Fitting a nanobody to a transglycosylase domain

The site considered here, on a transglycosylase SLT domain-containing protein from unclassified Betaproteobacteria, mixes greasy side chains, charged groups and glycine-containing loops. A partner has to cover the nonpolar surface while replacing the hydrogen bonds that polar groups lose when water is displaced. All structures and binding outcomes below are computed, and none has been measured in the laboratory.

Target sequence: MGGFVAAAFRAGTAHRVDPLLILAVVAVESRFNPVAESSLGARGLMQVLPRFHQDKLAEHGGDAALLDPVLNIDIGTRILREYLRRTGATESGLQMYGGAFDEPSAQYAGKVLSERARLEQLLARVRRSDA

Starting nanobody: QVQLVESGGGLVQPGGSLRLSCAASGFTFRDYSNYWVRQAPGKGPEWLSHMSAGSGSTKYTDSVKGRFTISRDNAKNTLYLQMNSLKPDDTAVYYCVASDDNRYKGGYWGQGTQVTVSS

Residues are numbered sequentially along each chain, not by an antibody scheme. At the start, the binder's CDR1 residues F27 and Y32 lie against target R51 and F52, while its Y35, W47, H50 and K59 gather around target F101. CDR3 reaches from target S38 and L40 to Y83 and Y97. Each step alters two residues of the best design so far and is compared with that design, so neither substitution's effect is seen alone.

G107P/Y108R, in CDR3, gives a large predicted loss. The backbone of binder G107 had hydrogen-bonded to target Y83, and Y108 had rested on target F52. Proline restricts the backbone and has no amide hydrogen, while arginine puts a charge in place of a ring. Either could disturb the fit, but the variant has no reliable pose to show which.

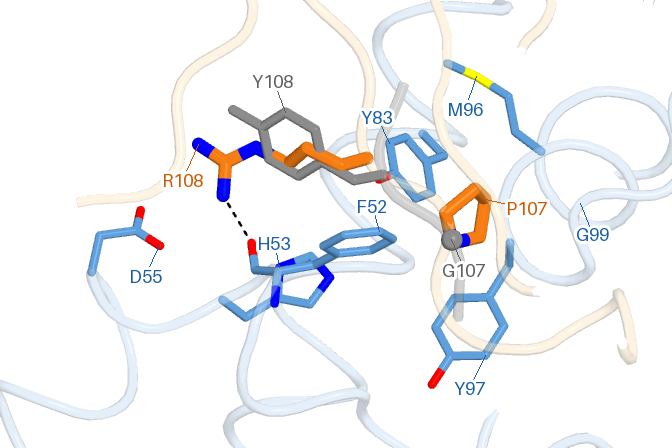
G107P/Y108R near target F52 and Y83, with old side chains in gray, new ones in orange and target residues in blue. Dashes in these pictures mark polar contacts in a single prediction; only those that persist from model to model count as bonds in the text.

H50M/D100Y is predicted to destabilize the complex. Binder H50, in CDR2, had touched target F101, and D100, in CDR3, had hydrogen-bonded to target S38 beside L40. The new binding mode is uncertain, though a bulky tyrosine seems a poor substitute for a compact carboxylate next to a serine hydroxyl.

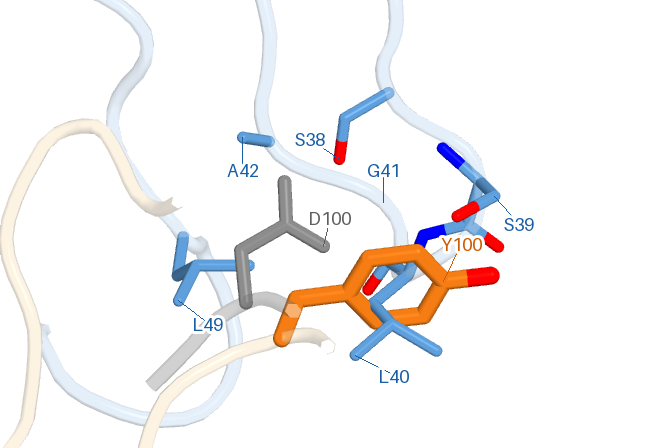
D100Y laid onto the earlier pose, near target S38 and L40.

With N102H/G107D, the nanobody is predicted to bind much more weakly and cannot be placed with confidence. Binder N102 had only grazed target A100, F101 and D102. Aspartate at 107 adds charge and bulk where the binder's backbone approaches target Y83, which may be the more disruptive change.

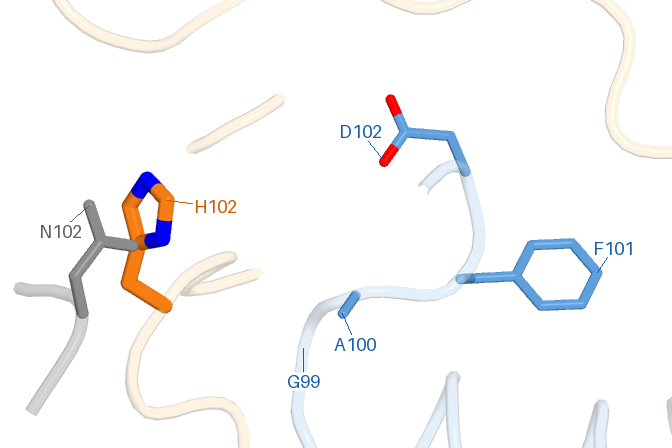
N102H beside target A100, F101 and D102.

Y104F/G107A produces a predicted loss, again without a dependable pose. Binder Y104 had only a marginal contact with target E29, so its hydroxyl has no evident bond to lose. Alanine adds just a methyl group at 107, suggesting that this position may need the small size or backbone freedom of glycine.

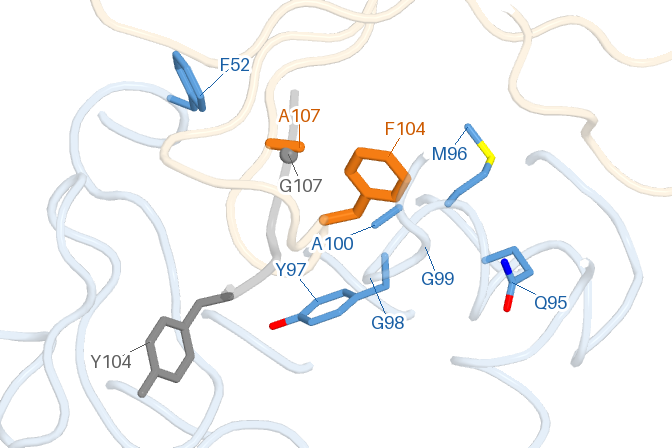
Y104F/G107A laid onto the earlier pose, near target F52 and M96 to G99.

K105R/G106A is predicted to be severely damaging. Binder K105 had sat loosely near target E29 and Q47, and G106 had made a main-chain hydrogen bond with target Y97. Arginine keeps the charge but has a broader tip, and alanine narrows the available backbone angles. With no trustworthy pose, the cause remains open, and the starting design is still the reference.

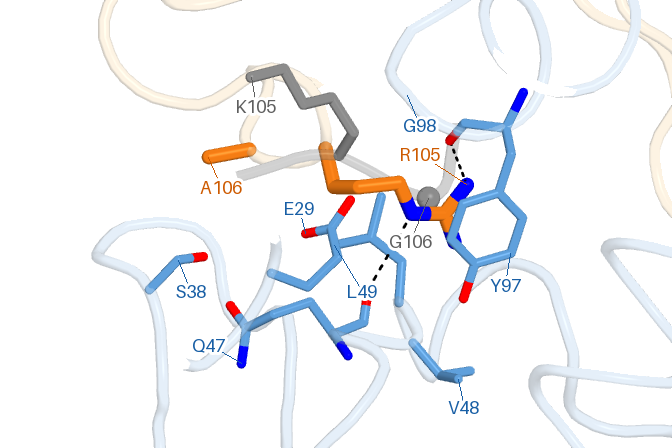
K105R/G106A near target E29, Q47 and Y97.

R103G/Y104N yields a large predicted gain. Binder R103 had no steady partner, whereas the glycine brushes target G98 to A100. N104 now lies against target G98 and forms a backbone-to-backbone hydrogen bond with target G99, although binder D100 loses its contact with target L40. Shedding two large side chains plausibly lets CDR3 approach a loop whose glycines leave its main chain exposed. Both substitutions are carried forward.

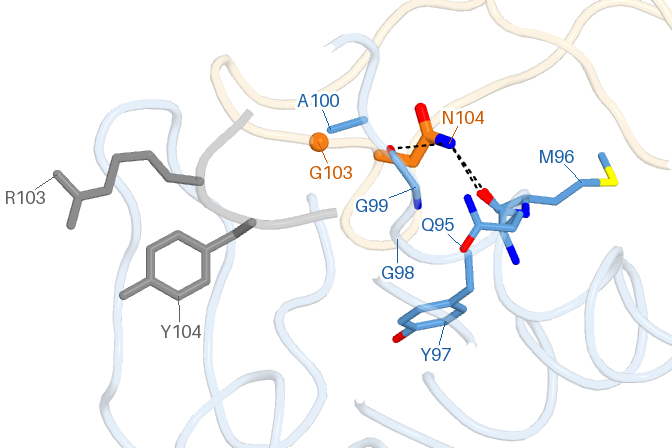
R103G/Y104N near target G98, G99 and A100, with the old binder laid onto the new pose.

G106L/G107K is predicted to destabilize the complex greatly. In the best design so far, the backbones of these two binder glycines bond to target H53 and Y83, respectively. Two long side chains, one charged, may be more than this close approach can accommodate, although the model settles on no clear arrangement.

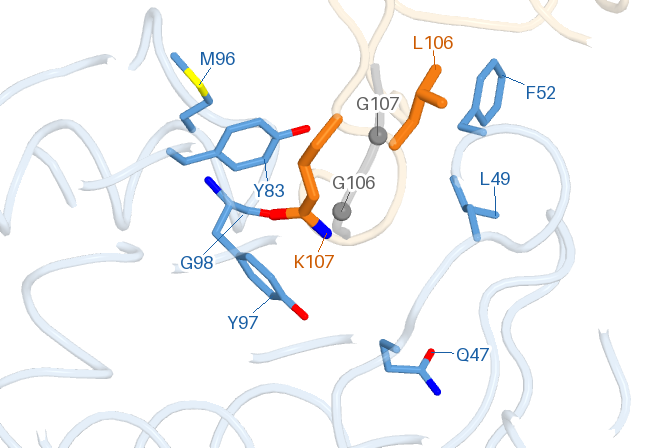
G106L/G107K near target L49, F52, Y83 and Y97.

Under D100A/N102W, the modelled interface deteriorates sharply and the pose becomes uncertain. Alanine cannot reproduce the side-chain hydrogen bonding available to binder D100 at target S38. Tryptophan puts a large ring where N102 had just skimmed target A100, so a lost bond and new crowding are both possible.

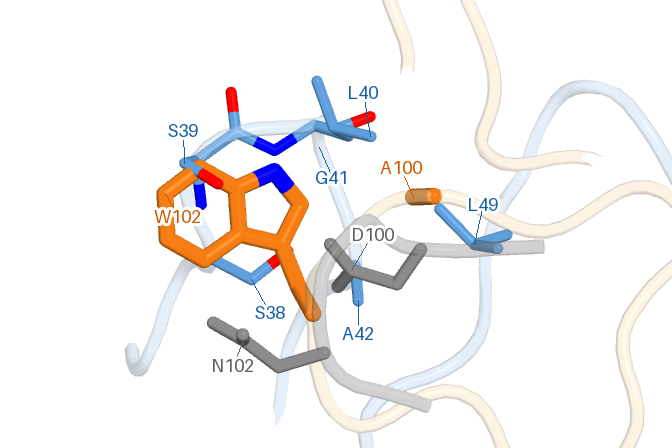
D100A/N102W laid onto the earlier pose, near target S38, L40 and A42.

S99G/G103P is predicted to be advantageous. Binder G99, like the serine before it, only skirts target L40, L49 and F52, but P103 now rests on target A100. The neighbouring binder N102 gains hydrogen bonds to the backbone of target F101 and to target D102. Proline offers a small nonpolar surface and may hold CDR3 in a shape that presents N102 well. This variant becomes the best design so far.

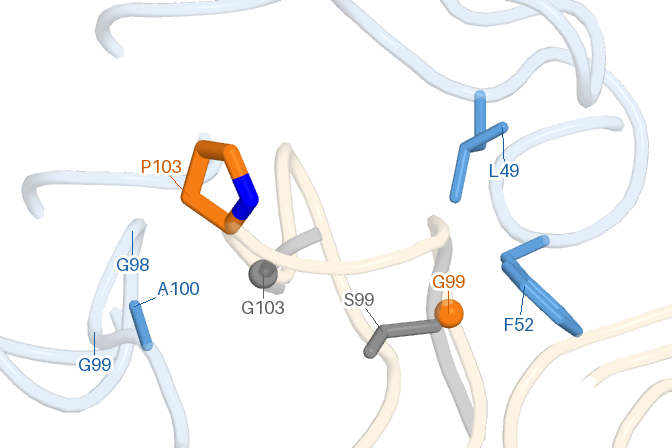
S99G/G103P near target L49, F52 and A100.

G99A/P103S brings a large predicted loss and leaves the binder's position unresolved. Serine gives up the ring that met target A100, along with its hold on the backbone, and alanine restores a side chain at binder position 99. An earlier design accommodated serine at 99 and glycine at 103, so these contacts do not fully explain the size of the loss.

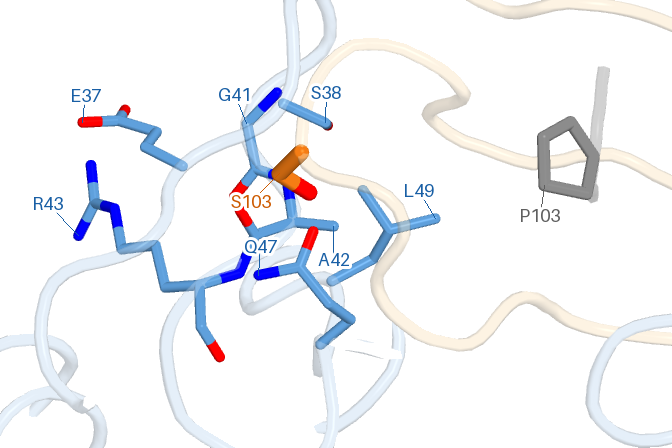
P103S laid onto the earlier pose, with target S38, A42, Q47 and L49 drawn.

D100V/Y108I is predicted to weaken binding greatly. Valine has no polar side-chain atom to offer target S38, and isoleucine replaces the flat ring that binder Y108 laid on target F52. No convincing pose emerges, but nonpolar bulk may be a poor replacement for either interaction.

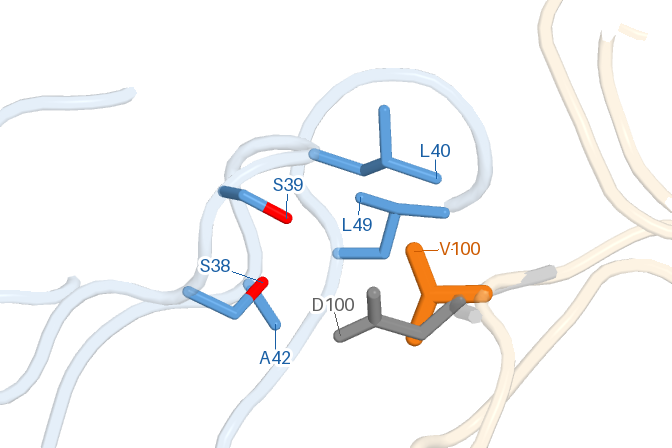
D100V near target S38, L40 and A42.

For D101T/N102D, the predicted loss is large and the geometry undetermined. Binder D101 had leaned on target L40, while N102 had bonded to the backbone of target F101 and to target D102. Turning that amide into a carboxylate removes a hydrogen-bond donor and probably sets two negative charges close together.

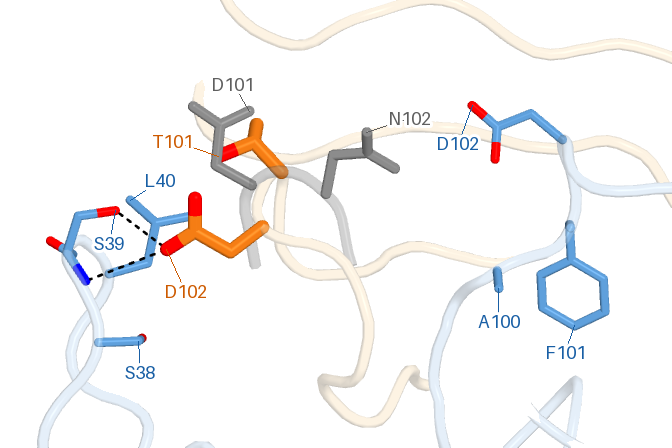
D101T/N102D near target L40, F101 and D102.

A53F/G106T is predicted to stabilize the complex. In CDR2, F53 touches target L40 as the alanine did, now with a larger nonpolar side chain. The richer change is at binder T106, which keeps the main-chain bond to target Y97 and adds hydrogen bonds to the backbones of target Q47 and L49. It also nestles against target V48, I79 and Y97, and its backbone bonds to target H53.

Threonine's hydroxyl and methyl group seem suited to this mixed pocket, which may distinguish it from the alanine and leucine tried earlier, though each came with a different partner substitution. Binder N102 gains contact with target F101, while both its hydrogen bond and the K59 salt bridge to target D102 disappear. F53 and T106 are carried forward.

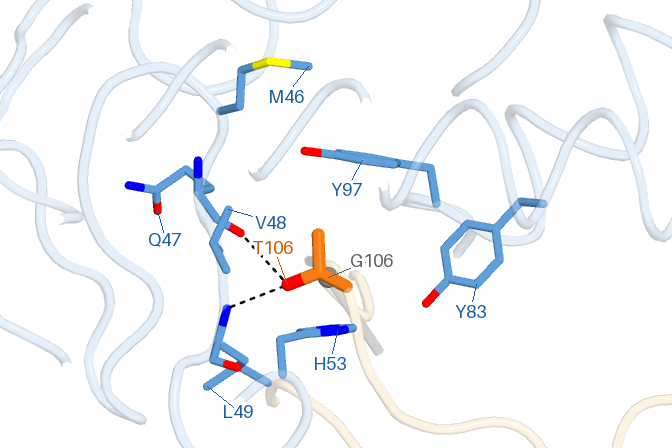
G106T among target Q47, V48, L49, H53 and Y97.

With Y32M/A98E, the modelled interface deteriorates markedly. Binder M32 keeps the tyrosine's contacts with target L49, R51 and F52 and adds L40, while E98 presses on F52, which alanine had scarcely reached. The K59 salt bridge returns, among other new contacts, but binder H50 and K59 lose their packing on target F101, and N102 loses its bond to that residue's backbone. A looser hold on F101, or a carboxylate against a nonpolar ring, may outweigh the additions.

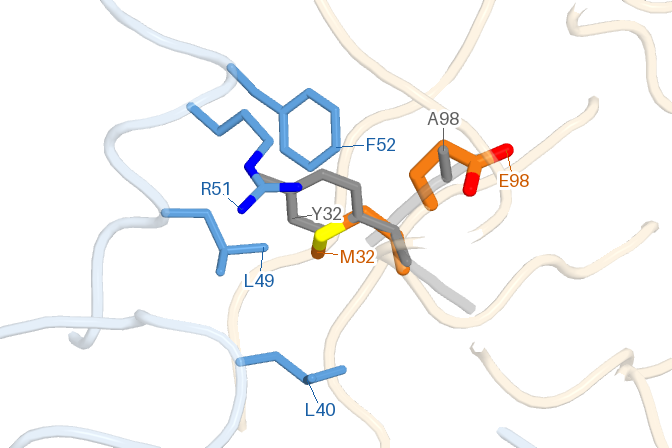
Y32M/A98E near target L40, L49, R51 and F52.

D101V/N102I is predicted to be highly damaging. Valine might seem a natural neighbour for target L40, but isoleucine lacks the amide with which binder N102 can bond to the backbone of target F101. Both replacements are branched near the main chain and could also reshape CDR3, though the pose is too uncertain to tell.

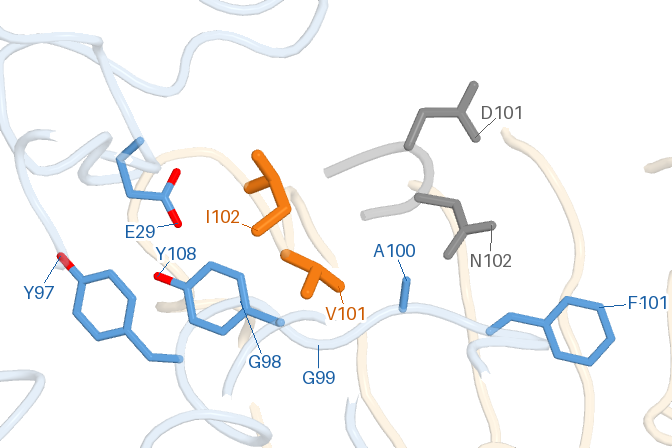
D101V/N102I laid onto the earlier pose, with target G99, A100 and F101 drawn.

The Y32W/K59M variant is predicted to bind far more weakly. Binder W32 retains the contacts with target L49, R51 and F52 and reaches L40, and M59 still touches target F101. The only contact lost is between binder T106 and target I79. The larger ring may shift the binder, but the contacts explain little of so large a change.

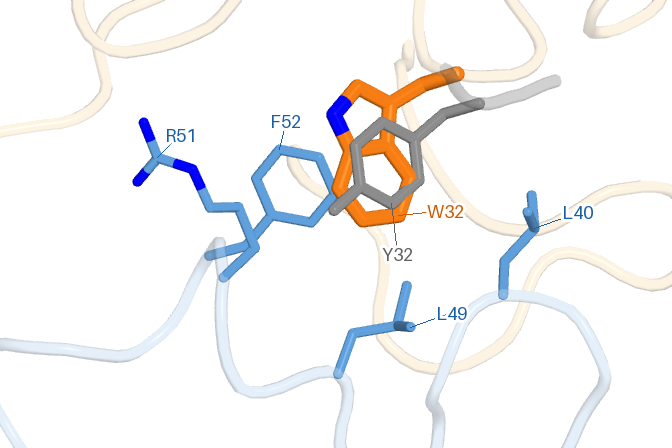
Y32W near target L40, L49, R51 and F52.

G99F/N102R leads to a large predicted loss, with no well-defined pose. Phenylalanine may not fit where binder G99 passes target L40, L49 and F52. Arginine can donate hydrogen bonds, but it is probably too long to reproduce the fit of binder N102 against target F101.

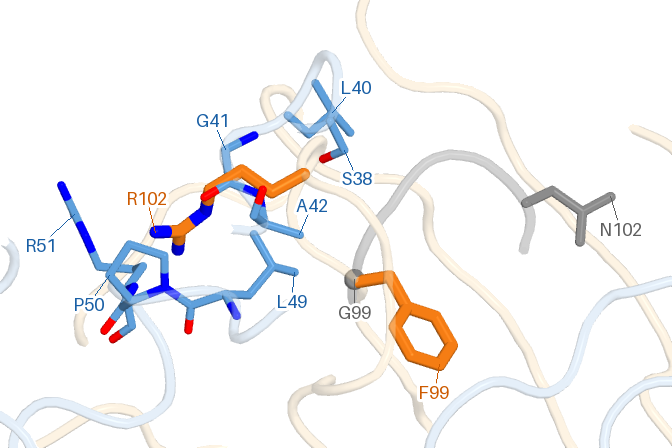
G99F/N102R laid onto the earlier pose, with target L40, L49 and R51 drawn.

The best design overall is the one reached with A53F/G106T, which differs from the start by A53F/S99G/R103P/Y104N/G106T. It is predicted to bind far more tightly than the starting nanobody, and its modelled interface is well defined.

Final sequence: QVQLVESGGGLVQPGGSLRLSCAASGFTFRDYSNYWVRQAPGKGPEWLSHMSFGSGSTKYTDSVKGRFTISRDNAKNTLYLQMNSLKPDDTAVYYCVAGDDNPNKTGYWGQGTQVTVSS

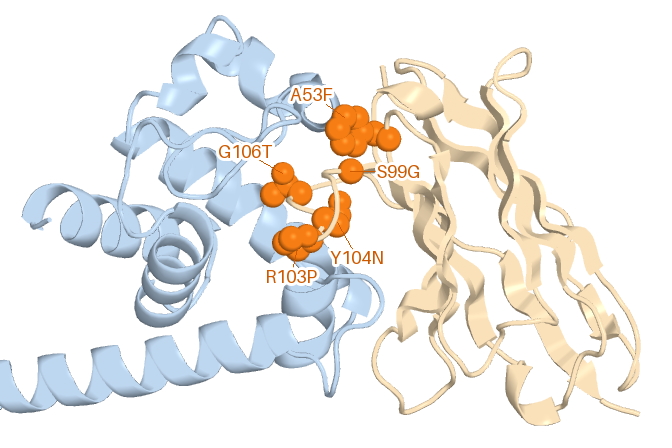
The whole final complex, with the target in pale blue, the binder in pale orange and side chains that differ from the start as orange spheres.

For this target, the predictions favor a CDR3 that lies close to the target's main chain. That means compact residues at binder positions 102 to 104, here asparagine, proline and asparagine along target G99 to F101. They also favor threonine at 106 for the mixed pocket at target Q47, V48, L49 and Y97, and glycine at 99 and 107. Binder D100 supplies a polar partner for target S38, and in the final model K105 forms a salt bridge with target E29.

Around this loop, the favored design covers the target's nonpolar side chains largely with rings: binder F27, Y32 and Y108 on target F52, binder Y35, W47 and H50 on target F101, F53 on target L40, and W109 on target Y83 and M96. With the caution that every substitution was assessed in a pair, the predictions argue against any side chain at 107, nonpolar replacements at 100, bulk or charge at 102, and exchanging the tyrosine at 32 merely to add contacts.